# A nanobody against a halobacterial output domain

A lone arginine stands out in an otherwise acidic and hydrophobic site on the target, a halobacterial output domain-containing protein from Natronoarchaeum. The site spans a helical surface, a neighbouring strand and the loops around them. All structures and binding effects described here were computed, not measured.

Target sequence, possibly one domain of the protein: MDIPPDAETVEIDLDTAVDVQILELVARVADRPVLELPALFDVVDSEALDVIVRDGIGITAMFEYADCMVHIDGTQIAVELLPG

Starting nanobody (VHH): EVQLVESGGGLVQPGGSLRLSCAASGRTSDIYSMAWFRQAPGQEREFVAGIYGGKGLYLYADSVRGRFTNSRDNSKNTLYLQMNSLRAEDTAVYYCAASTKPEFTDLTREEEMDYWGQGTLVTVSS

In silico complex, binder last:
Amino acid sequence: MDIPPDAETVEIDLDTAVDVQILELVARVADRPVLELPALFDVVDSEALDVIVRDGIGITAMFEYADCMVHIDGTQIAVELLPG
Amino acid sequence: EVQLVESGGGLVQPGGSLRLSCAASGRTSDIYSMAWFRQAPGQEREFVAGIYGGKGLYLYADSVRGRFTNSRDNSKNTLYLQMNSLRAEDTAVYYCAASTKPEFTDLTREEEMDYWGQGTLVTVSS
Repeated sequence: MDIPPDAETVEIDLDTAVDVQILELVARVADRPVLELPALFDVVDSEALDVIVRDGIGITAMFEYADCMVHIDGTQIAVELLPG
Repeated sequence: EVQLVESGGGLVQPGGSLRLSCAASGRTSDIYSMAWFRQAPGQEREFVAGIYGGKGLYLYADSVRGRFTNSRDNSKNTLYLQMNSLRAEDTAVYYCAASTKPEFTDLTREEEMDYWGQGTLVTVSS
């Protein structure tokens, strides 16, 4: 995955729900409490995320969430702040 | 019925840029996802980039991520592919495709696409 230089990246933990991992990383990057973040599934389908993570198909998905750009493939989540 | 028309292909040197357009017309309210595929001579057609559903979820093959960017003009039912840092291996006929299948269809598979454009040739040569 070609990760932007300012992105914060984590390896996906298959024992934890991927939406929880996205929320925690975005909260850290955006410096906002998780409870103050918008609903994740208002911006991305949960089933689409499951397919990307589960299958590891040489594809990277990208979507905007909570003033961040989220990048996800079968192994990593990367989050960067969007310019204001 | 949906019609897809690609444009913007051409000859470009390595490191150059092109912008492809795919204009959709007809029963465009039936379209769930749109994607770009490409086919090099002697190769199978492969997924390049796409947009999944009506939300802002963009997909990229890892071979083009960081170099190609999808964008969409909602008012014109047009999908764009901005191709930067082009390499010889990007030489191919580029096809626009659309699926009317319900959400959660794997749009990276050509078998899931219901409509295809005629293709536009991109040649990257020094």

Residues are numbered sequentially along each chain, without an antibody numbering scheme. Target residues are always identified as such, and all others belong to the nanobody.

In the starting model, Tyr58 of CDR2 and framework residues Tyr60 and Asp62 made backbone hydrogen bonds with target Met62, Thr60 and Gly58, respectively. Tyr52, Leu57 and Leu59 of CDR2 met hydrophobic side chains, while Phe104 and Thr108 of CDR3 touched target Glu47 and Ile59, respectively. Each mutant was made from the running best, initially this design, and compared with it.

## 1. Gly56Met/Tyr58Phe

Predicted binding was essentially unchanged by Gly56Met/Tyr58Phe in CDR2, and the starting design was kept. Methionine, like glycine, only grazed target Met62 and Phe63. Phe58 preserved the backbone hydrogen bond to target Met62, an interaction that has no need of the tyrosine hydroxyl.

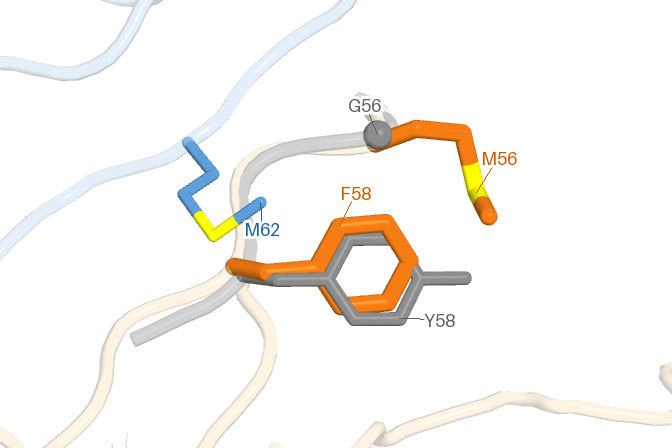
Gly56Met/Tyr58Phe near target Met62, with old side chains in gray, new ones in orange and target residues in blue. Here and below, any dashes link polar atoms that lie close in one sampled model; the description keeps to bonds found in a majority of the models.

## 2. Asp30Ser/Thr105Glu

The Asp30Ser/Thr105Glu mutant was predicted to bind better and became the running best. Neither position 30 in CDR1 nor position 105 in CDR3 touched the target consistently, before or after, and Phe104 lost its contact with target Glu47. The contacts do not explain the gain.

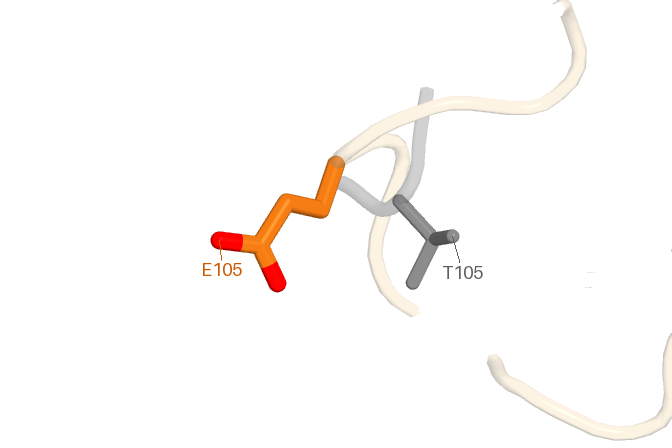
Thr105Glu, with no target residue close enough to be drawn.

## 3. Ser33Ala/Ser99Thr

Ser33Ala/Ser99Thr, in CDR1 and CDR3, was predicted to be tolerated without benefit and was not retained. Both positions lacked lasting target contacts with either side chain. Phe104 exchanged target Val51 for target Asp45 and Glu47, with no evident net effect.

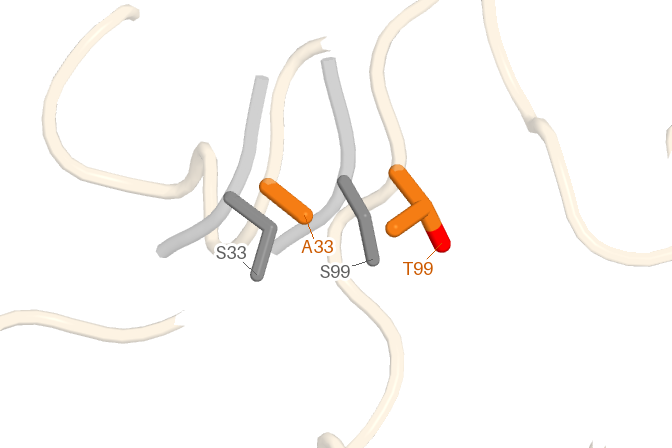
Ser33Ala/Ser99Thr, with no target residue within drawing range.

## 4. Glu103Ser

Glu103Ser in CDR3 left predicted binding about the same, so the running best stood. Glu103 had lain near the like-charged target Asp45 in the starting model, but in the running best it had no stable partner, and serine found none either. There may have been little repulsion left to relieve.

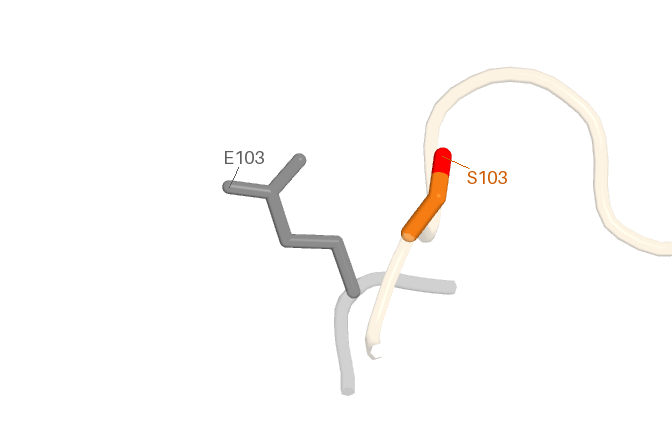
Glu103Ser, with no target residue near enough to appear.

## 5. Tyr52Leu

Tyr52Leu was predicted to weaken binding and was discarded. In the running best, this CDR2 tyrosine rested against target Asp45 and hydrogen-bonded to it, whereas leucine merely brushed target Ala48. As the only mutation, it could be held responsible. Leucine is shorter and has no hydroxyl to offer a carboxylate, so both reach and hydrogen bonding probably mattered.

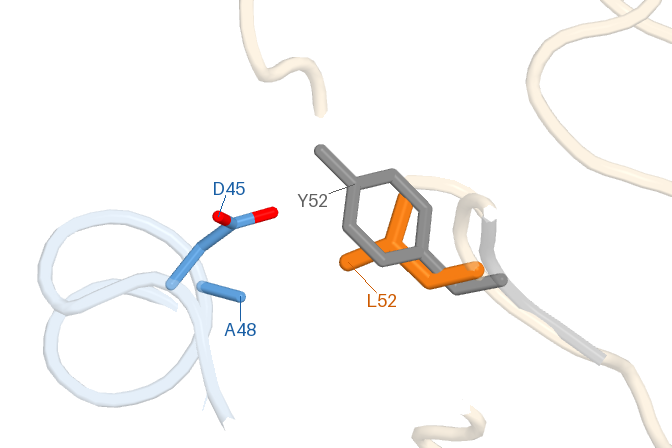
Tyr52Leu beside target Asp45 and Ala48.

## 6. Leu57Glu/Phe104Tyr

Leu57Glu/Phe104Tyr was predicted to be severely damaging and was dropped. Leu57 had nestled against target Val44 and Phe63, and Phe104 against target Ala48, Val51 and Ile52. The mutant could not be placed reliably on the target. Burying a carboxylate or a hydroxyl among nonpolar groups costs hydration, so either mutation could have contributed.

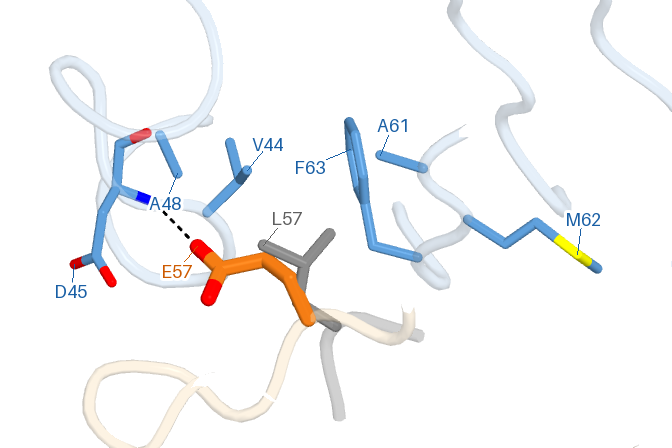
Leu57Glu with target Val44, Asp45, Ala48 and Phe63 among the surrounding residues.

## 7. Lys55Gly/Tyr58Pro

The CDR2 mutant Lys55Gly/Tyr58Pro ranked far lower and was set aside. Lys55 had touched target Val43 and formed a salt bridge with target Asp45, while Tyr58 had paired with the backbone of target Met62. No dependable binding geometry emerged for the mutant. Glycine removes the charge, and proline lacks an amide hydrogen and fits poorly in paired strands, but their effects could not be separated.

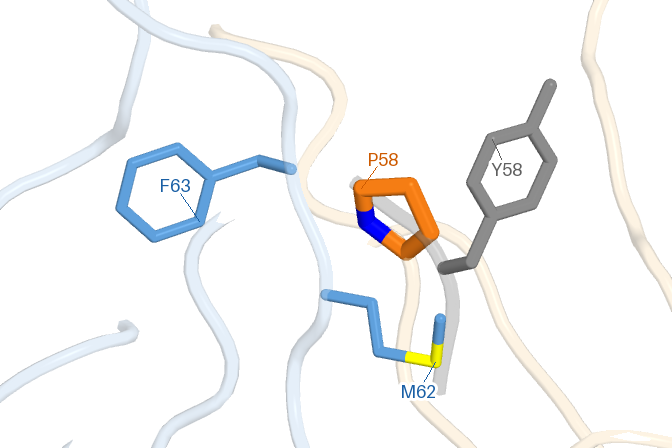
Tyr58Pro next to target Met62 and Phe63.

## 8. Phe104Leu/Thr108Leu

Predicted binding was improved by Phe104Leu/Thr108Leu in CDR3, and both mutations were carried forward. Leu104 covered the same target residues as phenylalanine, Ala48, Val51 and Ile52, so that patch did not require a ring. Leu108 kept threonine's contact with target Ile59 and also reached target Ile57.

Nearby, Glu105 gained a salt bridge with target Arg54, the site's lone arginine, and a contact with target Val51. Broader hydrophobic coverage and the new ion pair plausibly helped, although neither mutation was tested alone.

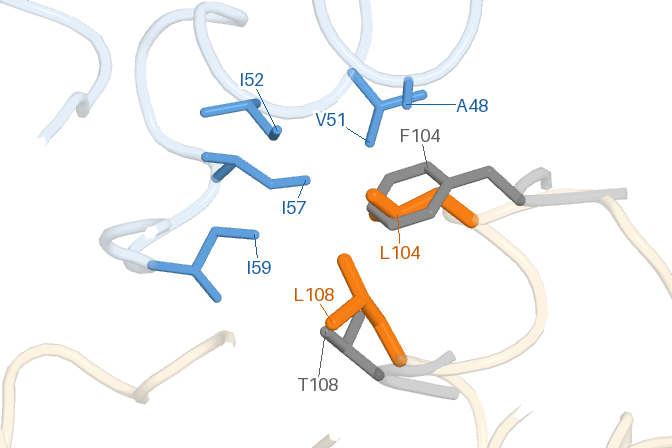
Phe104Leu/Thr108Leu with target Ala48, Val51, Ile52, Ile57 and Ile59.

## 9. Tyr52Val/Tyr58Arg

Tyr52Val/Tyr58Arg was predicted to bind worse and was not kept. Valine lost both the hydrogen bond to target Asp45 and the contact with target Ala48, while Arg58 maintained the backbone pairing with target Met62. Lys55 gained a salt bridge to target Asp45, but Glu105 lost its own to target Arg54. The result agreed with that of Tyr52Leu, though Arg58 may have shared the blame.

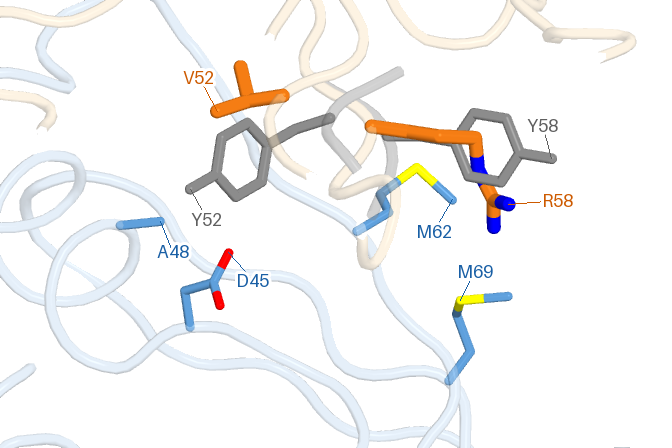
Tyr52Val/Tyr58Arg with target Asp45, Ala48, Met62 and Met69.

## 10. Leu59Val/Leu104Arg

Leu59Val/Leu104Arg reduced predicted binding, leaving the running best in place. Position 59 remained in nonpolar company, trading target Ala61 for target Ile52 and Ile59. Arg104 gave up leucine's close fit to the helix and only skimmed target Val51 and Arg54. A positive charge at a hydrophobic patch, near another arginine, seemed the likelier cause.

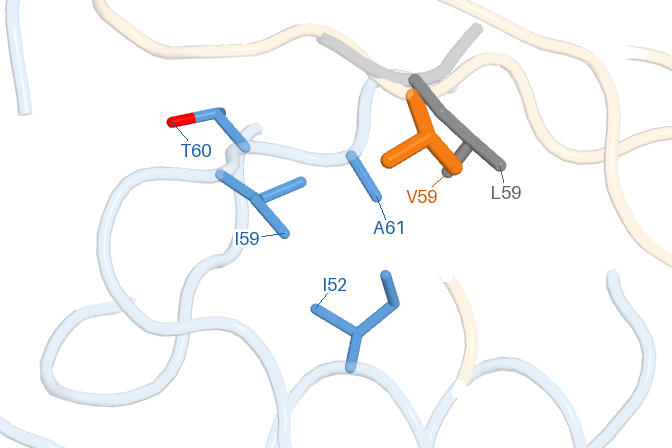
Leu59Val with target Ile52, Ile59, Thr60 and Ala61.

## 11. Leu57Met/Tyr58Asp/Leu59Tyr

The CDR2 triple mutant Leu57Met/Tyr58Asp/Leu59Tyr was predicted to bind far worse and was discarded. Met57 kept target Phe63 and swapped target Ile52 for Val44. Asp58 retained the backbone bond, and Tyr59 added target Ile52 and Ile59 to its contact with target Ala61, while Leu108 lost target Ile57.

These contacts hardly account for so large a decline. Aspartate's poor strand propensity, its charge near an acidic target, or crowding by tyrosine may have been involved.

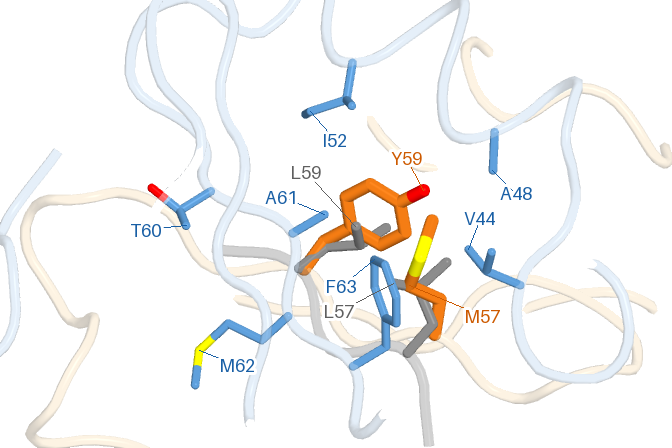
Leu57Met/Leu59Tyr with target Val44, Ile52, Ala61 and Phe63 among the residues shown.

## 12. Glu103Ser

Glu103Ser, made now in the design carrying Leu104 and Leu108, was predicted to be advantageous and joined the running best. Neither side chain held a target contact, and Lys55 lost its interactions with target Asp42, so the contacts offer no explanation. Shedding a negative charge near an acidic surface may have helped, but the same mutation had been neutral earlier, so any benefit apparently depended on its surroundings.

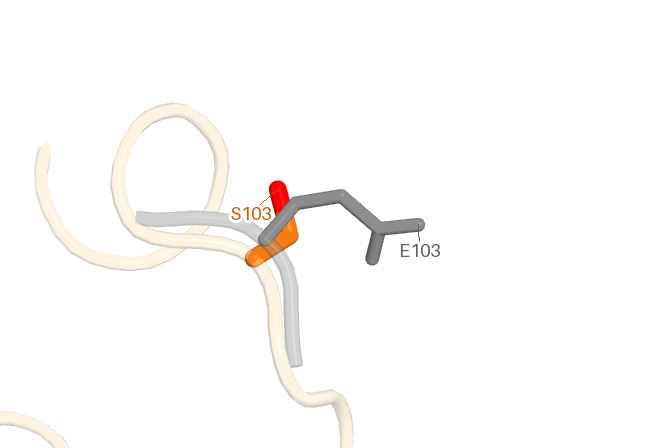
Glu103Ser, with no target residue lying close enough to be shown.

## 13. Leu57Val/Leu104Val

Leu57Val/Leu104Val was predicted to weaken binding greatly and was rejected. Val57 touched target Val44 in place of target Ile52 and Phe63. Val104 kept target Ala48 and Val51 but also lost target Ile52. Leu108 parted from target Ile57, and Glu105 came near the like-charged target Asp55. Shortening both leucines together may have left the patch around target Ile52 poorly filled.

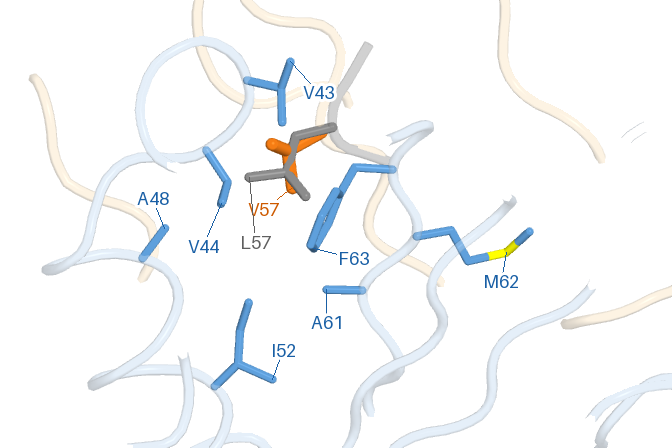
Leu57Val with target Val44, Ile52, Phe63 and their neighbours.

## 14. Leu59Thr/Glu105Trp

Predicted binding was sharply reduced by Leu59Thr/Glu105Trp, which was not adopted. Thr59 kept target Ala61 but lost target Ile52. Trp105 made only a glancing contact with target Asp55, giving up target Val51 and the salt bridge to target Arg54. Tyr52, Leu57 and Leu108 also lost nonpolar contacts, suggesting a general loosening that could have come from either mutation.

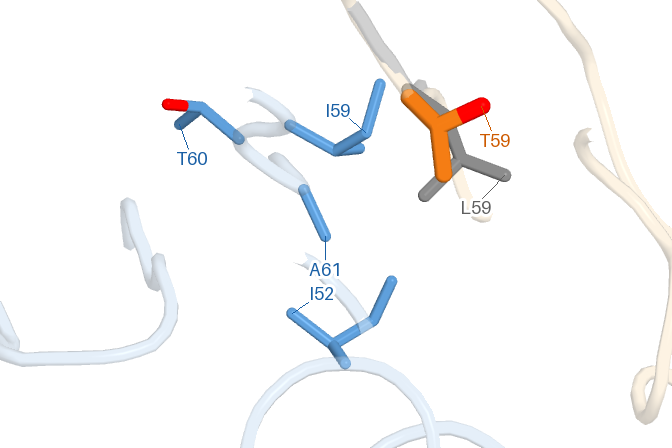
Leu59Thr with target Ile52, Ile59, Thr60 and Ala61.

## 15. Leu57Val/Leu59Val/Ser99Thr

Leu57Val/Leu59Val/Ser99Thr was predicted to strengthen binding and became the running best. Val57 kept target Phe63 and exchanged target Ile52 for Val44, while Val59 moved from target Ile52 and Ala61 to target Ile59. Position 99 still had no regular partner. Elsewhere, Ser103 and the backbone of Leu104 gained hydrogen bonds to target Glu47, and Tyr52 settled against target Asp45.

Each valine had appeared in a lower-ranking mutant that also replaced Leu104. Here Leu104 still covered target Ile52, and the smaller, strand-favoring valines may have let CDR3 seat more closely. No single mutation could be credited.

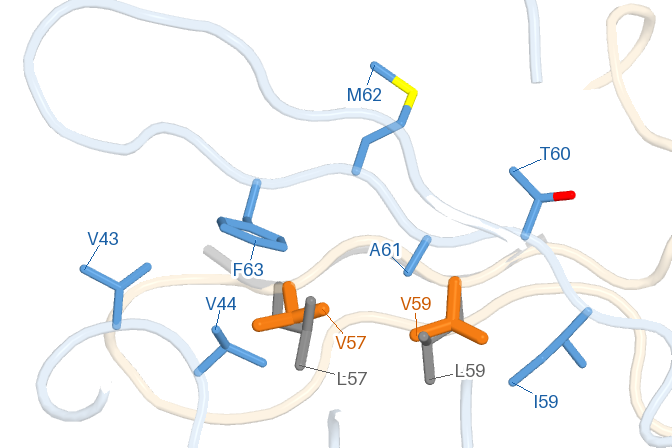
Leu57Val/Leu59Val with target Val44, Ile59, Ala61 and Phe63 among the residues drawn.

## 16. Tyr58Arg/Leu104Lys

Tyr58Arg/Leu104Lys ranked much lower and was abandoned. Arg58 kept its backbone bond and added a salt bridge to target Glu64, but Lys104 lost the hydrophobic patch and the backbone bond to target Glu47. The nanobody shifted on the target, and the hydrogen bonds of Tyr52 and Ser103 disappeared. As with Arg104, a charged side chain seemed ill suited to this patch, and a new ion pair elsewhere did not compensate.

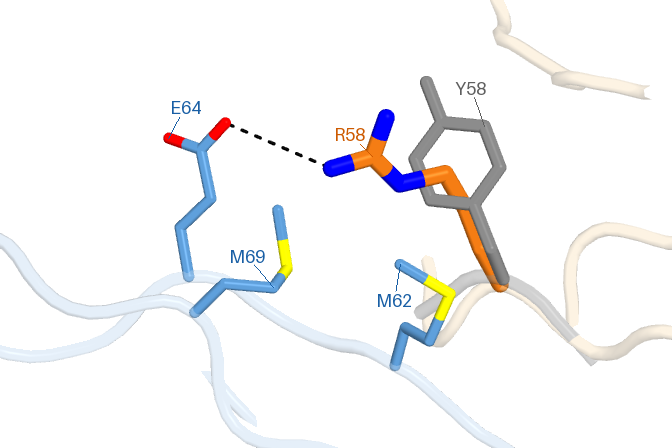
Tyr58Arg with target Met62, Glu64 and Met69.

## 17. Tyr32Arg/Glu105His

Tyr32Arg/Glu105His was predicted to be damaging and was not carried forward. Tyr32 in CDR1 had only brushed target Asp45, and arginine made no lasting contact. Glu105 had paired with target Arg54 and bonded through its backbone to target Glu47, despite their like charges. His105 merely grazed target Val51 and Asp55, and Ser103 and Leu104 also lost their bonds to target Glu47. Disruption of this polar network was the more probable cause.

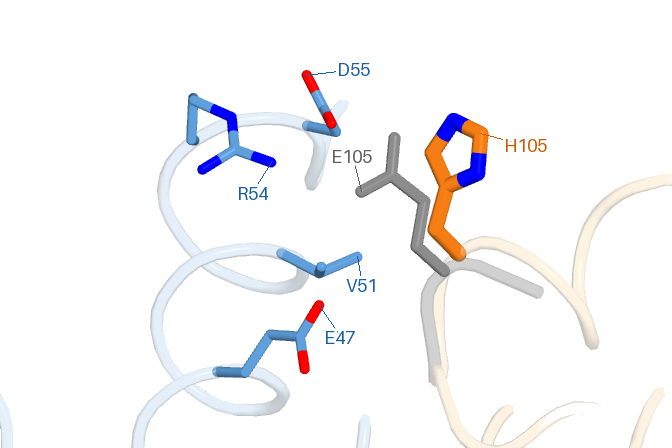
Glu105His with target Glu47, Val51, Arg54 and Asp55.

## 18. Lys55Arg/Glu105Gln

Lys55Arg/Glu105Gln was predicted to be tolerated but no better, and the running best was unchanged. Arginine, like lysine, lay only loosely against target Asp42 and Val43. Gln105 kept the backbone bond to target Glu47 and replaced the salt bridge to target Arg54 with a hydrogen bond. Losing the repulsion from target Glu47 may have offset the loss of the ion pair.

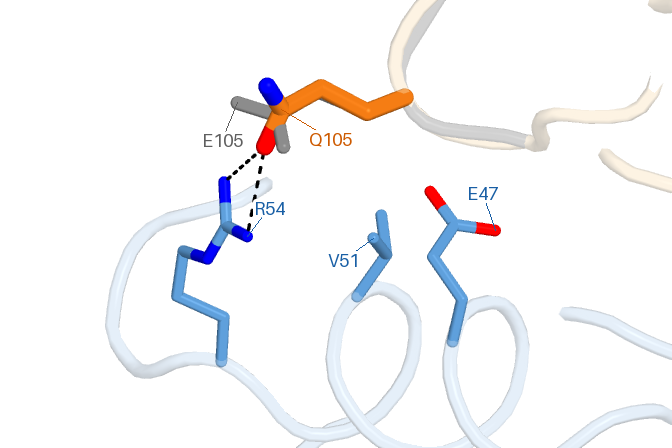
Glu105Gln with target Glu47, Val51 and Arg54.

## The resulting design

The overall best was mutant 15, which carried Asp30Ser/Leu57Val/Leu59Val/Ser99Thr/Glu103Ser/Phe104Leu/Thr105Glu/Thr108Leu. It was predicted to bind far better than the starting nanobody, and its interface was modelled with confidence.

Final sequence: EVQLVESGGGLVQPGGSLRLSCAASGRTSSIYSMAWFRQAPGQEREFVAGIYGGKGVYVYADSVRGRFTNSRDNSKNTLYLQMNSLRAEDTAVYYCAATTKPSLEDLLREEEMDYWGQGTLVTVSS

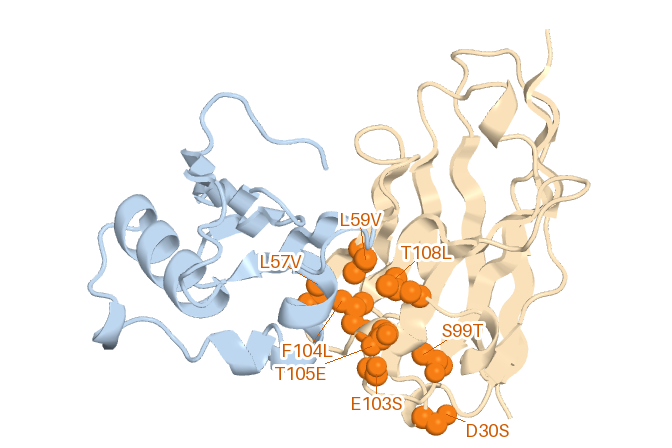
The final complex, with the target in pale blue, the nanobody in pale orange and side chains that differ from the start as orange spheres.

## What the target wants from a binder

The predictions favored backbone pairing from positions 58, 60 and 62 to target Met62, Thr60 and Gly58. Position 58 accepted tyrosine or phenylalanine, and position 52 favored tyrosine, which could both reach target Ala48 and hydrogen-bond to target Asp45.

The hydrophobic surface was best served by aliphatic side chains in combination: Val57 against target Val44 and Phe63, Val59 against target Ile59, Leu104 across target Ala48, Val51 and Ile52, and Leu108 against target Ile57 and Ile59. Beside these, the predictions favored serine at 103, bonded to target Glu47, and glutamate or glutamine at 105, facing target Arg54.

The clearest thing to avoid was an aliphatic replacement for Tyr52. With less certainty, because they were tested alongside other mutations, the predictions also disfavored charge at 57, 58 or 104, proline at 58, threonine or tyrosine at 59, valine or tyrosine at 104, and histidine or tryptophan at 105.